# Nanobody mutations against a putative Se/S carrier protein-like domain

The target was the putative Se/S carrier protein-like domain-containing protein from Fretibacterium.

Target sequence: MSESTGARHYVLFPDVKNAQSLYELMKAAGVRCTFAPTPREADRCCGLAVLYQDAGERGRIERMAAENGVQVLRFFDGATGDPDRMKFC

Starting nanobody, numbered sequentially along the chain: QVQLQESGGGLVQPGGSLRLSCAASGDTFEEYIMGWYRQAPGHQRELVAVKHSKAMRSYTESVKGRFTISRDNARKMVYLQMNSLKPEDTAVYYCNAELFEDVDGVPIIEDYWGQGTQVTVSS

Folding the sequences together gives this model.
Amino acid sequence: MSESTGARHYVLFPDVKNAQSLYELMKAAGVRCTFAPTPREADRCCGLAVLYQDAGERGRIERMAAENGVQVLRFFDGATGDPDRMKFC
Amino acid sequence: QVQLQESGGGLVQPGGSLRLSCAASGDTFEEYIMGWYRQAPGHQRELVAVKHSKAMRSYTESVKGRFTISRDNARKMVYLQMNSLKPEDTAVYYCNAELFEDVDGVPIIEDYWGQGTQVTVSS
Repeated sequence: MSESTGARHYVLFPDVKNAQSLYELMKAAGVRCTFAPTPREADRCCGLAVLYQDAGERGRIERMAAENGVQVLRFFDGATGDPDRMKFC
Repeated sequence: QVQLQESGGGLVQPGGSLRLSCAASGDTFEEYIMGWYRQAPGHQRELVAVKHSKAMRSYTESVKGRFTISRDNARKMVYLQMNSLKPEDTAVYYCNAELFEDVDGVPIIEDYWGQGTQVTVSS
């Protein structure tokens, strides 16, 4: 498991529809987030992930997904903006 | 600060092709994540394609293999090449630009939308 300096916090999805669904919920709730390519270090998944800024938001994001029926593959913390640490998608 | 203007929509027969264009104005175009969304009457807006980072593209499942997003940073243009069009692709298509950055420890999100261009696929 890779340690990341200045880690980026990702939510990974099975497809783009689930990525969009959670992204819209997160934005409506005021969570700082954006679409991002799925990092290479993550398991194979849809190539679109949601990057969020504050690690402390994870529990809130998990609840949003569960309460709204959004499928999430997993949460992943990766290297800050380092293309050499991305291995999938 | 960023203005987006779509063009290239129209009426086309099933199996046909259209190329949508999105002209952007403003600074720092290269840093924006660009996307195409569509909305049919009575439906929620659907993300169709997004281009982030120089090489990465993602598409909703129903358009994979038929649609291609591209961008030209020098001309500040984003394109959606739509091939093998189907009646279910009928919608208003919107260009979107998003920038996510920190300034002095304060996160800034910029999110801009075009006015939309109609695509109608009908036999």

None of these binders was made or tested, so every structure and binding effect here is a prediction.

## E98→Y

With E98→Y in the nanobody's CDR3, predicted binding fell. Neither the starting design nor this mutant had a reliable pose, so contacts could not explain the cost of trading an acid for an aromatic ring. The starting design remained the current lead.

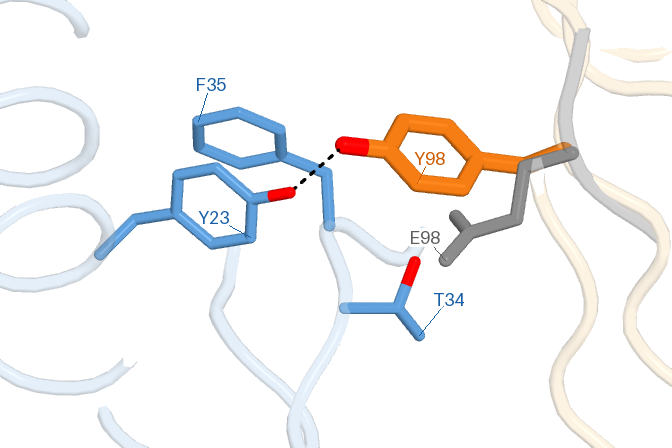
E98→Y near target Y23, T34 and F35, with the old binder overlaid on the new pose (old side chain gray, new one orange, target residues blue). Throughout, dashed lines are the polar contacts of just the one model drawn; the description keeps to bonds found in a majority of the models.

## I33→Y

The computed verdict on I33→Y, in CDR1, was neutral for binding. The nanobody's placement was uncertain with either side chain, which left little to interpret, and I33 stayed.

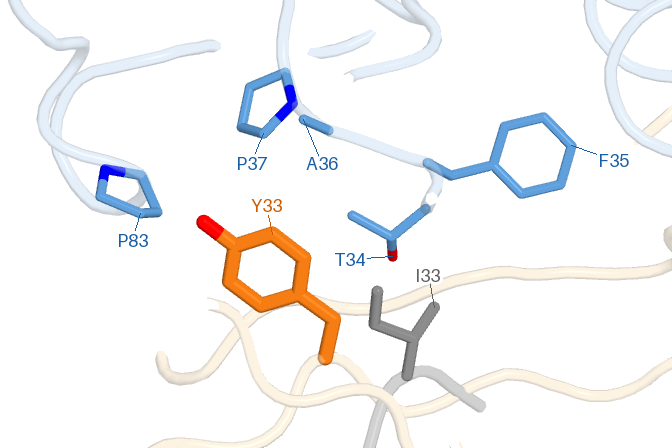
I33→Y with target T34, F35, A36 and P37.

## I109→T

Given I109→T in CDR3, the model expected improved binding. The nanobody now had a credible pose, with T109 just grazing target K27. Threonine keeps isoleucine's branched shape but adds a hydroxyl, which may have suited these charged surroundings, although so light a contact hardly explained the gain. This mutant became the current lead.

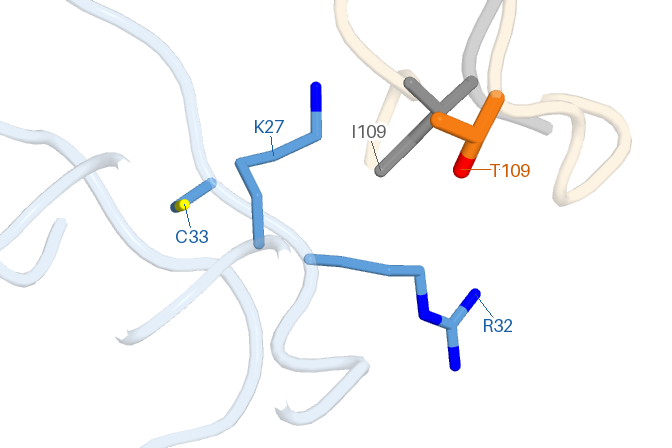
I109→T with target K27, R32 and C33.

## E101→D

For this binder, E101→D in CDR3 was predicted to be roughly binding-neutral. E101 had only brushed target R32, and the shorter aspartate made no lasting contact, while framework Y37 picked up packing against target Q20. The glutamate's extra reach apparently mattered little, and the current lead was unchanged.

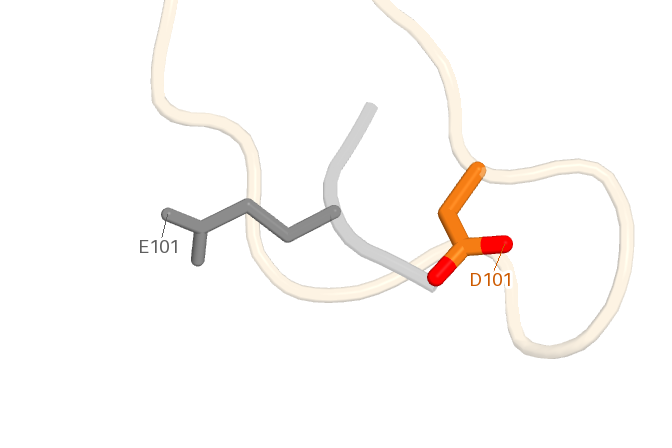
E101→D, with the old binder overlaid on the new pose and no target residue near enough to draw.

## V50→A

Predicted affinity following V50→A in CDR2 turned out lower. V50 had rested against L48 on a target strand, and with alanine the model no longer settled on a pose. Removing valine's methyl groups probably weakened a useful hydrophobic contact, so V50 was kept.

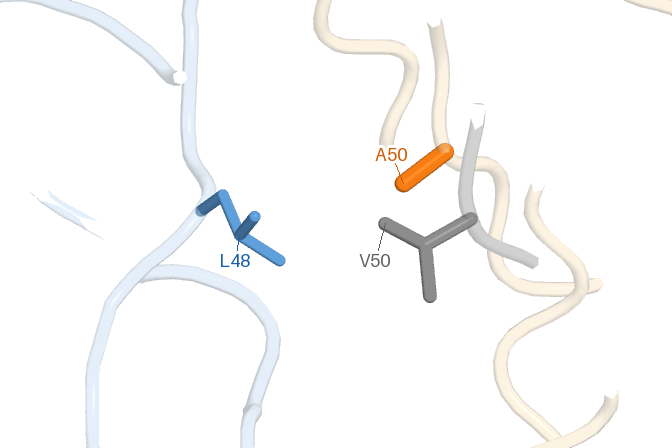
V50→A with target L48.

## S58→Y

For binding to the target, S58→Y in CDR2 was predicted to be detrimental. S58 had also sat against target L48, whereas the tyrosine mutant could not be placed reliably. A large ring may not have fitted where the small serine did, and the mutation was dropped.

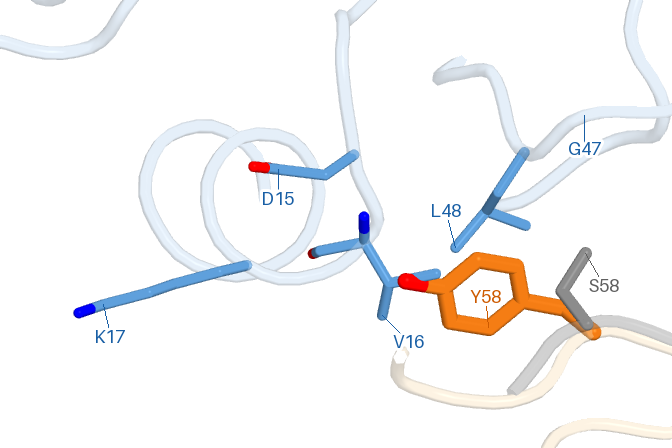
S58→Y overlaid on the earlier design's pose, with target D15, V16, G47 and L48.

## D102→L

With D102→L in CDR3, predicted binding fell sharply. D102 had no persistent target contact, yet leucine left the complex without a dependable pose. Direct contacts did not account for this, though the aspartate may have supported the loop's shape or its attraction to nearby positive charge. D102 stayed.

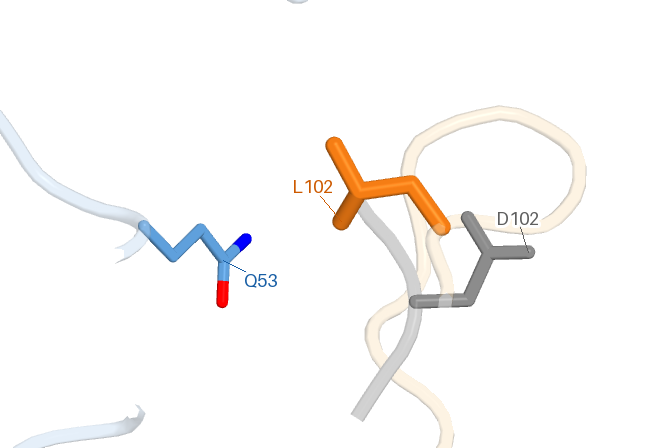
D102→L with target Q53.

## I33→L

The verdict on I33→L was that it stabilized the predicted complex. I33 had only skimmed target T34 and F35, while leucine packed properly against F35. The two are isomers, so the benefit probably came from shape, with leucine branching farther from the backbone.

The pose shifted too. Binder E98 gained a hydrogen bond to the backbone of target F35, and binder F100 met target A36 and P37. Binder L47 lost its packing on target F35, and binder H52 and S58 left target L48. L33 was carried into the current lead.

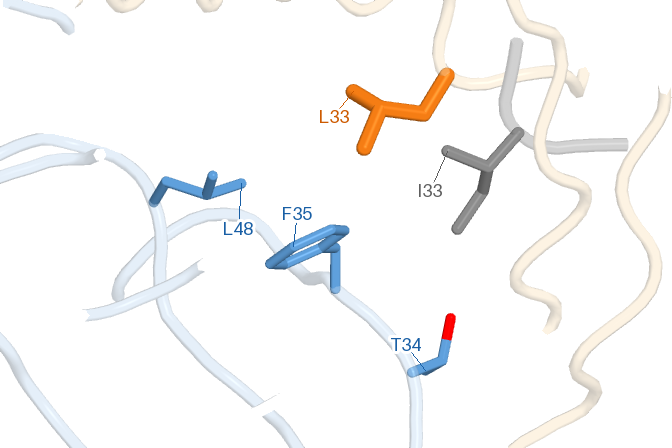
I33→L with target T34, F35 and L48.

## E101→Y

Given E101→Y, the model expected greatly diminished binding. E101 had no stable target contact in the current lead, but the tyrosine mutant lost its well-defined pose. Since aspartate had been tolerated here, the loss of negative charge or the added bulk was a plausible cause, though the contacts showed neither. The mutant was set aside.

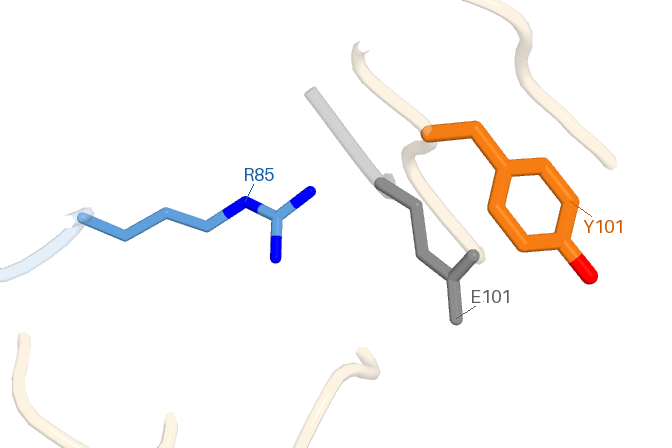
E101→Y with target R85.

## M56→F

For this binder, M56→F in CDR2 helped predicted binding. Methionine had packed against target P37 and L48. Phenylalanine kept both and also reached target A36, M86 and F88, suggesting that a broad, rigid ring covered this hydrophobic patch better than a flexible chain.

As the nanobody shifted, its L47 returned to target F35, its S58 returned to target L48, and its E98 formed a salt bridge with target K27. In exchange, binder V50 left target L48, E98 lost its bond to the target F35 backbone, and F100 left target A36. This became the current lead.

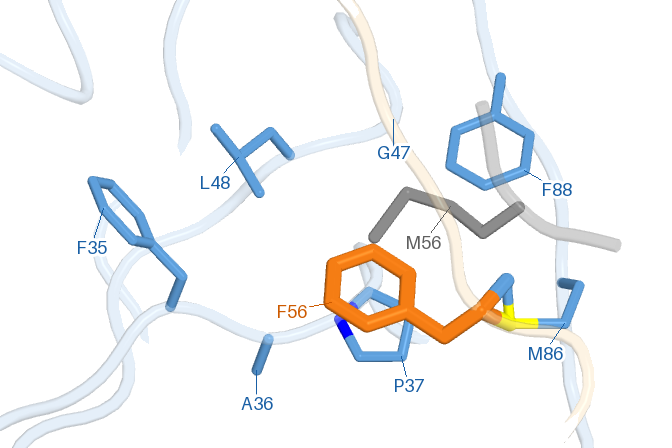
M56→F with target A36, P37, L48, M86 and F88.

## D102→Y

Predicted affinity following D102→Y turned out much lower. By now D102 was hydrogen-bonding to target Q53, and tyrosine offered no lasting contact in its place. Target R32 also lost its hydrogen bonds to binder T109 and to the backbone of binder E101 and I108. New packing by binder K54 on target D84 and binder P107 on target Q53 did not compensate.

Together with the leucine result, this suggested that the aspartate helped organize CDR3 in a way that bulkier, uncharged residues could not. It was retained.

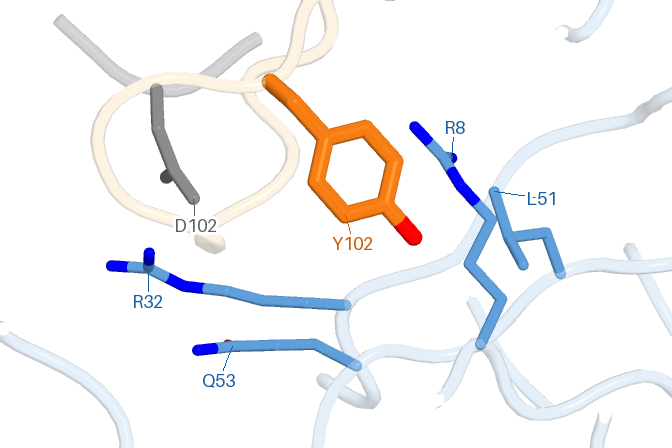
D102→Y with target R8, R32, L51 and Q53.

## S58→G

For binding to the target, S58→G was computed to be detrimental. Serine had packed against target L48, and glycine, with no side chain, lost that contact. Tyrosine had also done worse, so this position seemed to favor a small side chain over either a large one or none. S58 stayed.

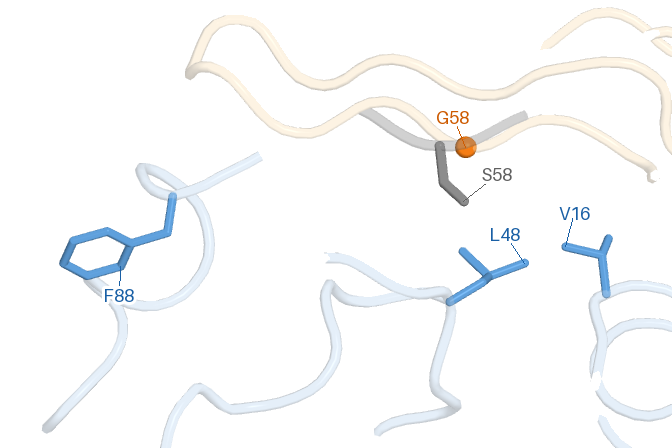
S58→G with target V16, L48 and F88.

## E98→D

With E98→D in place, predicted binding fell steeply. Yet aspartate kept glutamate's hydrogen bonds to target Y23 and T34 and its salt bridge with target K27. Elsewhere, the binder's E101 backbone lost a hydrogen bond to target R32, while binder F100 gained packing on target L51 and Q53, and binder P107 on Q53.

These changes did not readily explain so large a drop. Reaching the same partners with a shorter side chain may have strained CDR3. Neither aspartate nor tyrosine had matched E98, which was kept.

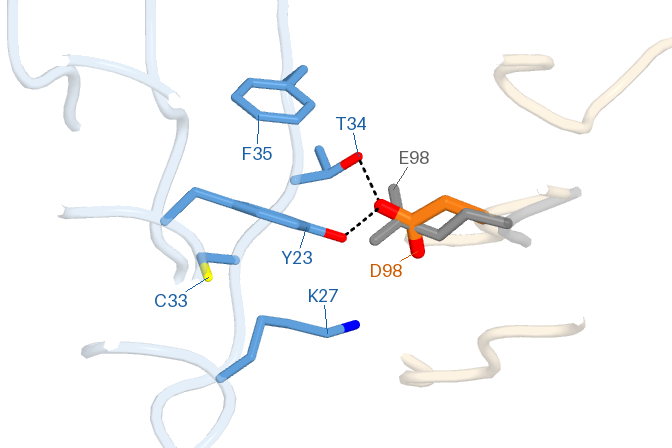
E98→D with target Y23, K27, T34 and F35.

## A55→E

On A55→E in CDR2, the computed verdict was essentially neutral for binding. Neither residue held a contact with the target, so the added charge presumably sat in solvent. The current lead kept A55.

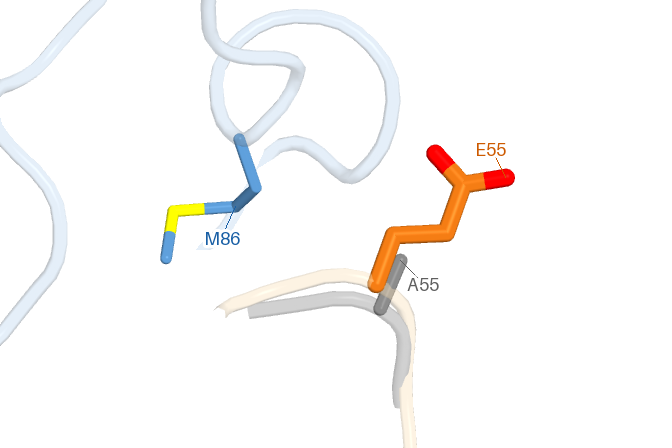
A55→E with target M86.

## L33→Y

Given L33→Y, the model expected binding that was severely diminished. Leucine had packed on target F35, whereas tyrosine lay against target P37 in an altered pose. Binder K54 gained target M86, but binder F56, S58 and F100 lost their packing on target A36, L48 and R32, respectively.

The ring probably displaced the nanobody from a good fit. Tyrosine may have looked harmless in the starting design because there was no settled interface to disturb. L33 stayed.

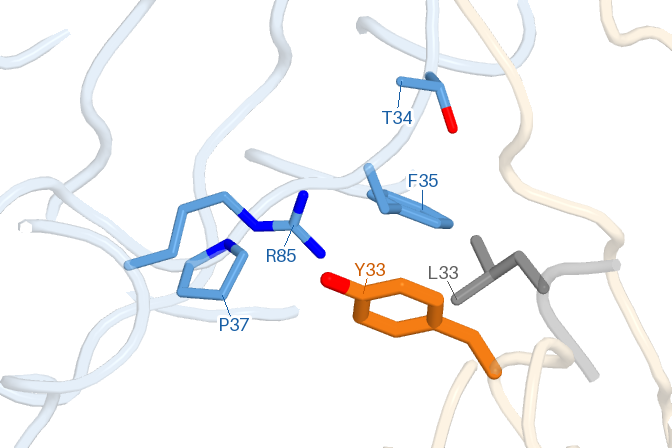
L33→Y with target T34, F35, P37 and R85.

## H52→N and P107→L

For this binder, H52→N in CDR2 together with P107→L in CDR3 helped predicted binding. H52 had made no regular contact, and N52 only grazed target P37. P107 had packed on target R32, while L107 added packing on target L51, Y52 and Q53 and a backbone hydrogen bond to Q53. Unlike proline, leucine has a backbone NH to donate, as well as a longer reach.

In the shifted pose, binder F56 exchanged target A36 for G47 and C89, and binder S58 left target L48. Binder E98 regained its bond to the target F35 backbone but lost the salt bridge with target K27. The contacts changed more at position 107, but neither mutation was tried alone, so the credit could not be divided. Both entered the current lead.

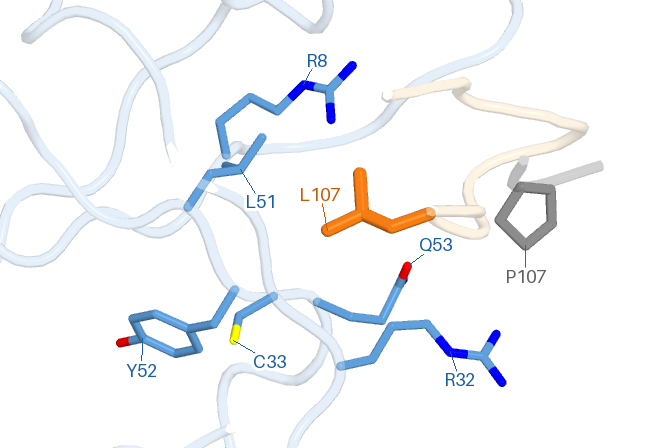
P107→L, with the old binder overlaid on the new pose and target R32, L51, Y52 and Q53 drawn.

## L33→F

Predicted affinity following L33→F turned out far lower. Leucine's packing on target F35 gave way to a complex with no trustworthy pose. Phenylalanine lacks tyrosine's hydroxyl, so ring bulk was the likelier problem for both once an interface had formed. L33 was retained.

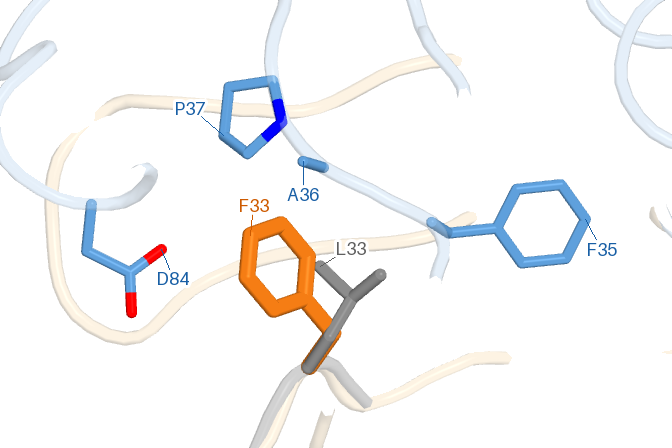
L33→F overlaid on the earlier design's pose, with target F35, A36, P37 and D84.

## F100→S

For binding to the target, F100→S in CDR3 was predicted to be beneficial. Phenylalanine had packed on target T34 and L51, and serine hydrogen-bonded to T34 instead. A small polar partner for that threonine may have let CDR3 settle more comfortably.

The pose moved, with binder Y37 packing on target Q20, binder E98 packing on target Y23, and the binder's T109 backbone bonding to target K27. Binder L47, F56 and T60 lost contact with target F35, C89 and V16, respectively. The mutation was kept.

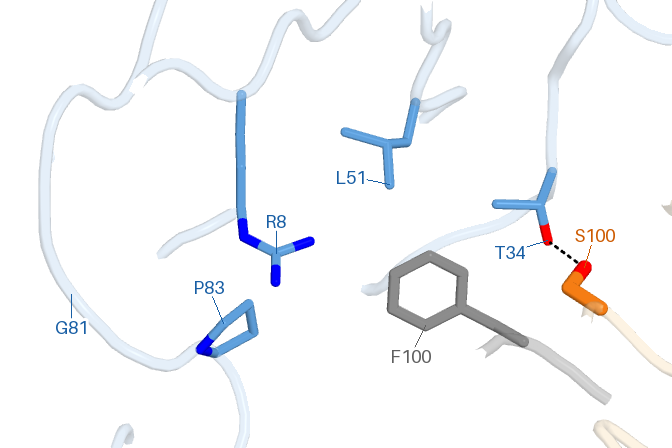
F100→S with target R8, T34 and L51.

## What the predictions favored

The best design combined I33→L, H52→N, M56→F, F100→S, P107→L and I109→T. It had a confidently modelled interface and far better predicted binding than the start.

Final sequence: QVQLQESGGGLVQPGGSLRLSCAASGDTFEEYLMGWYRQAPGHQRELVAVKNSKAFRSYTESVKGRFTISRDNARKMVYLQMNSLKPEDTAVYYCNAELSEDVDGVLITEDYWGQGTQVTVSS

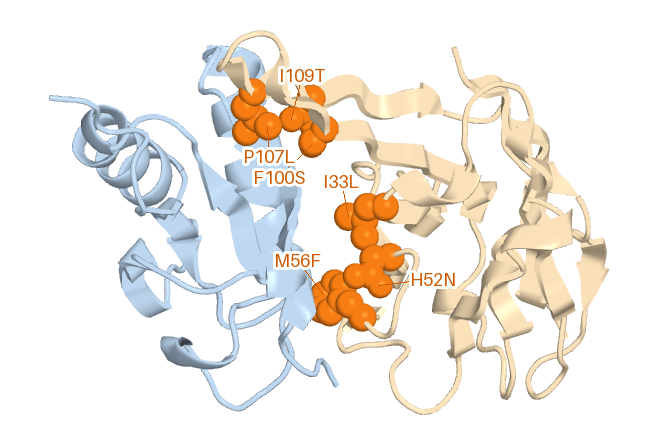
The whole final complex, with the target pale blue, the binder pale orange and side chains that differ from the start as orange spheres.

The predictions favored closely fitted hydrophobic side chains on the target's strands and adjoining loops. That meant leucine at binder position 33 against target F35, valine at 50 against target L48, and phenylalanine at 56 across target P37, G47, L48 and F88. Binder L107, introduced alongside N52, packed on target R32, C33 and Q53, and the backbone of both L107 and binder G105 bonded to Q53.

Around target Y23, K27 and T34, the model preferred polar partners. Binder E98 bonded to target Y23, T34 and the F35 backbone, S100 to target T34, and T109 to target K27 and the C33 backbone. Binder D111 added a hydrogen bond to target Y23 and a salt bridge with K27. Framework Y37, R45 and L47 engaged the target helix at Q20, though neither they nor D111 were varied.

The changes to avoid in the binder, by these predictions, were aromatic rings at 33, trimming V50, tyrosine or glycine at 58, and shortening E98 or swapping it for tyrosine. Replacing the acids at 101 and 102 with bulky, uncharged residues was also strongly disfavored, even when those acids had no lasting contact with the target.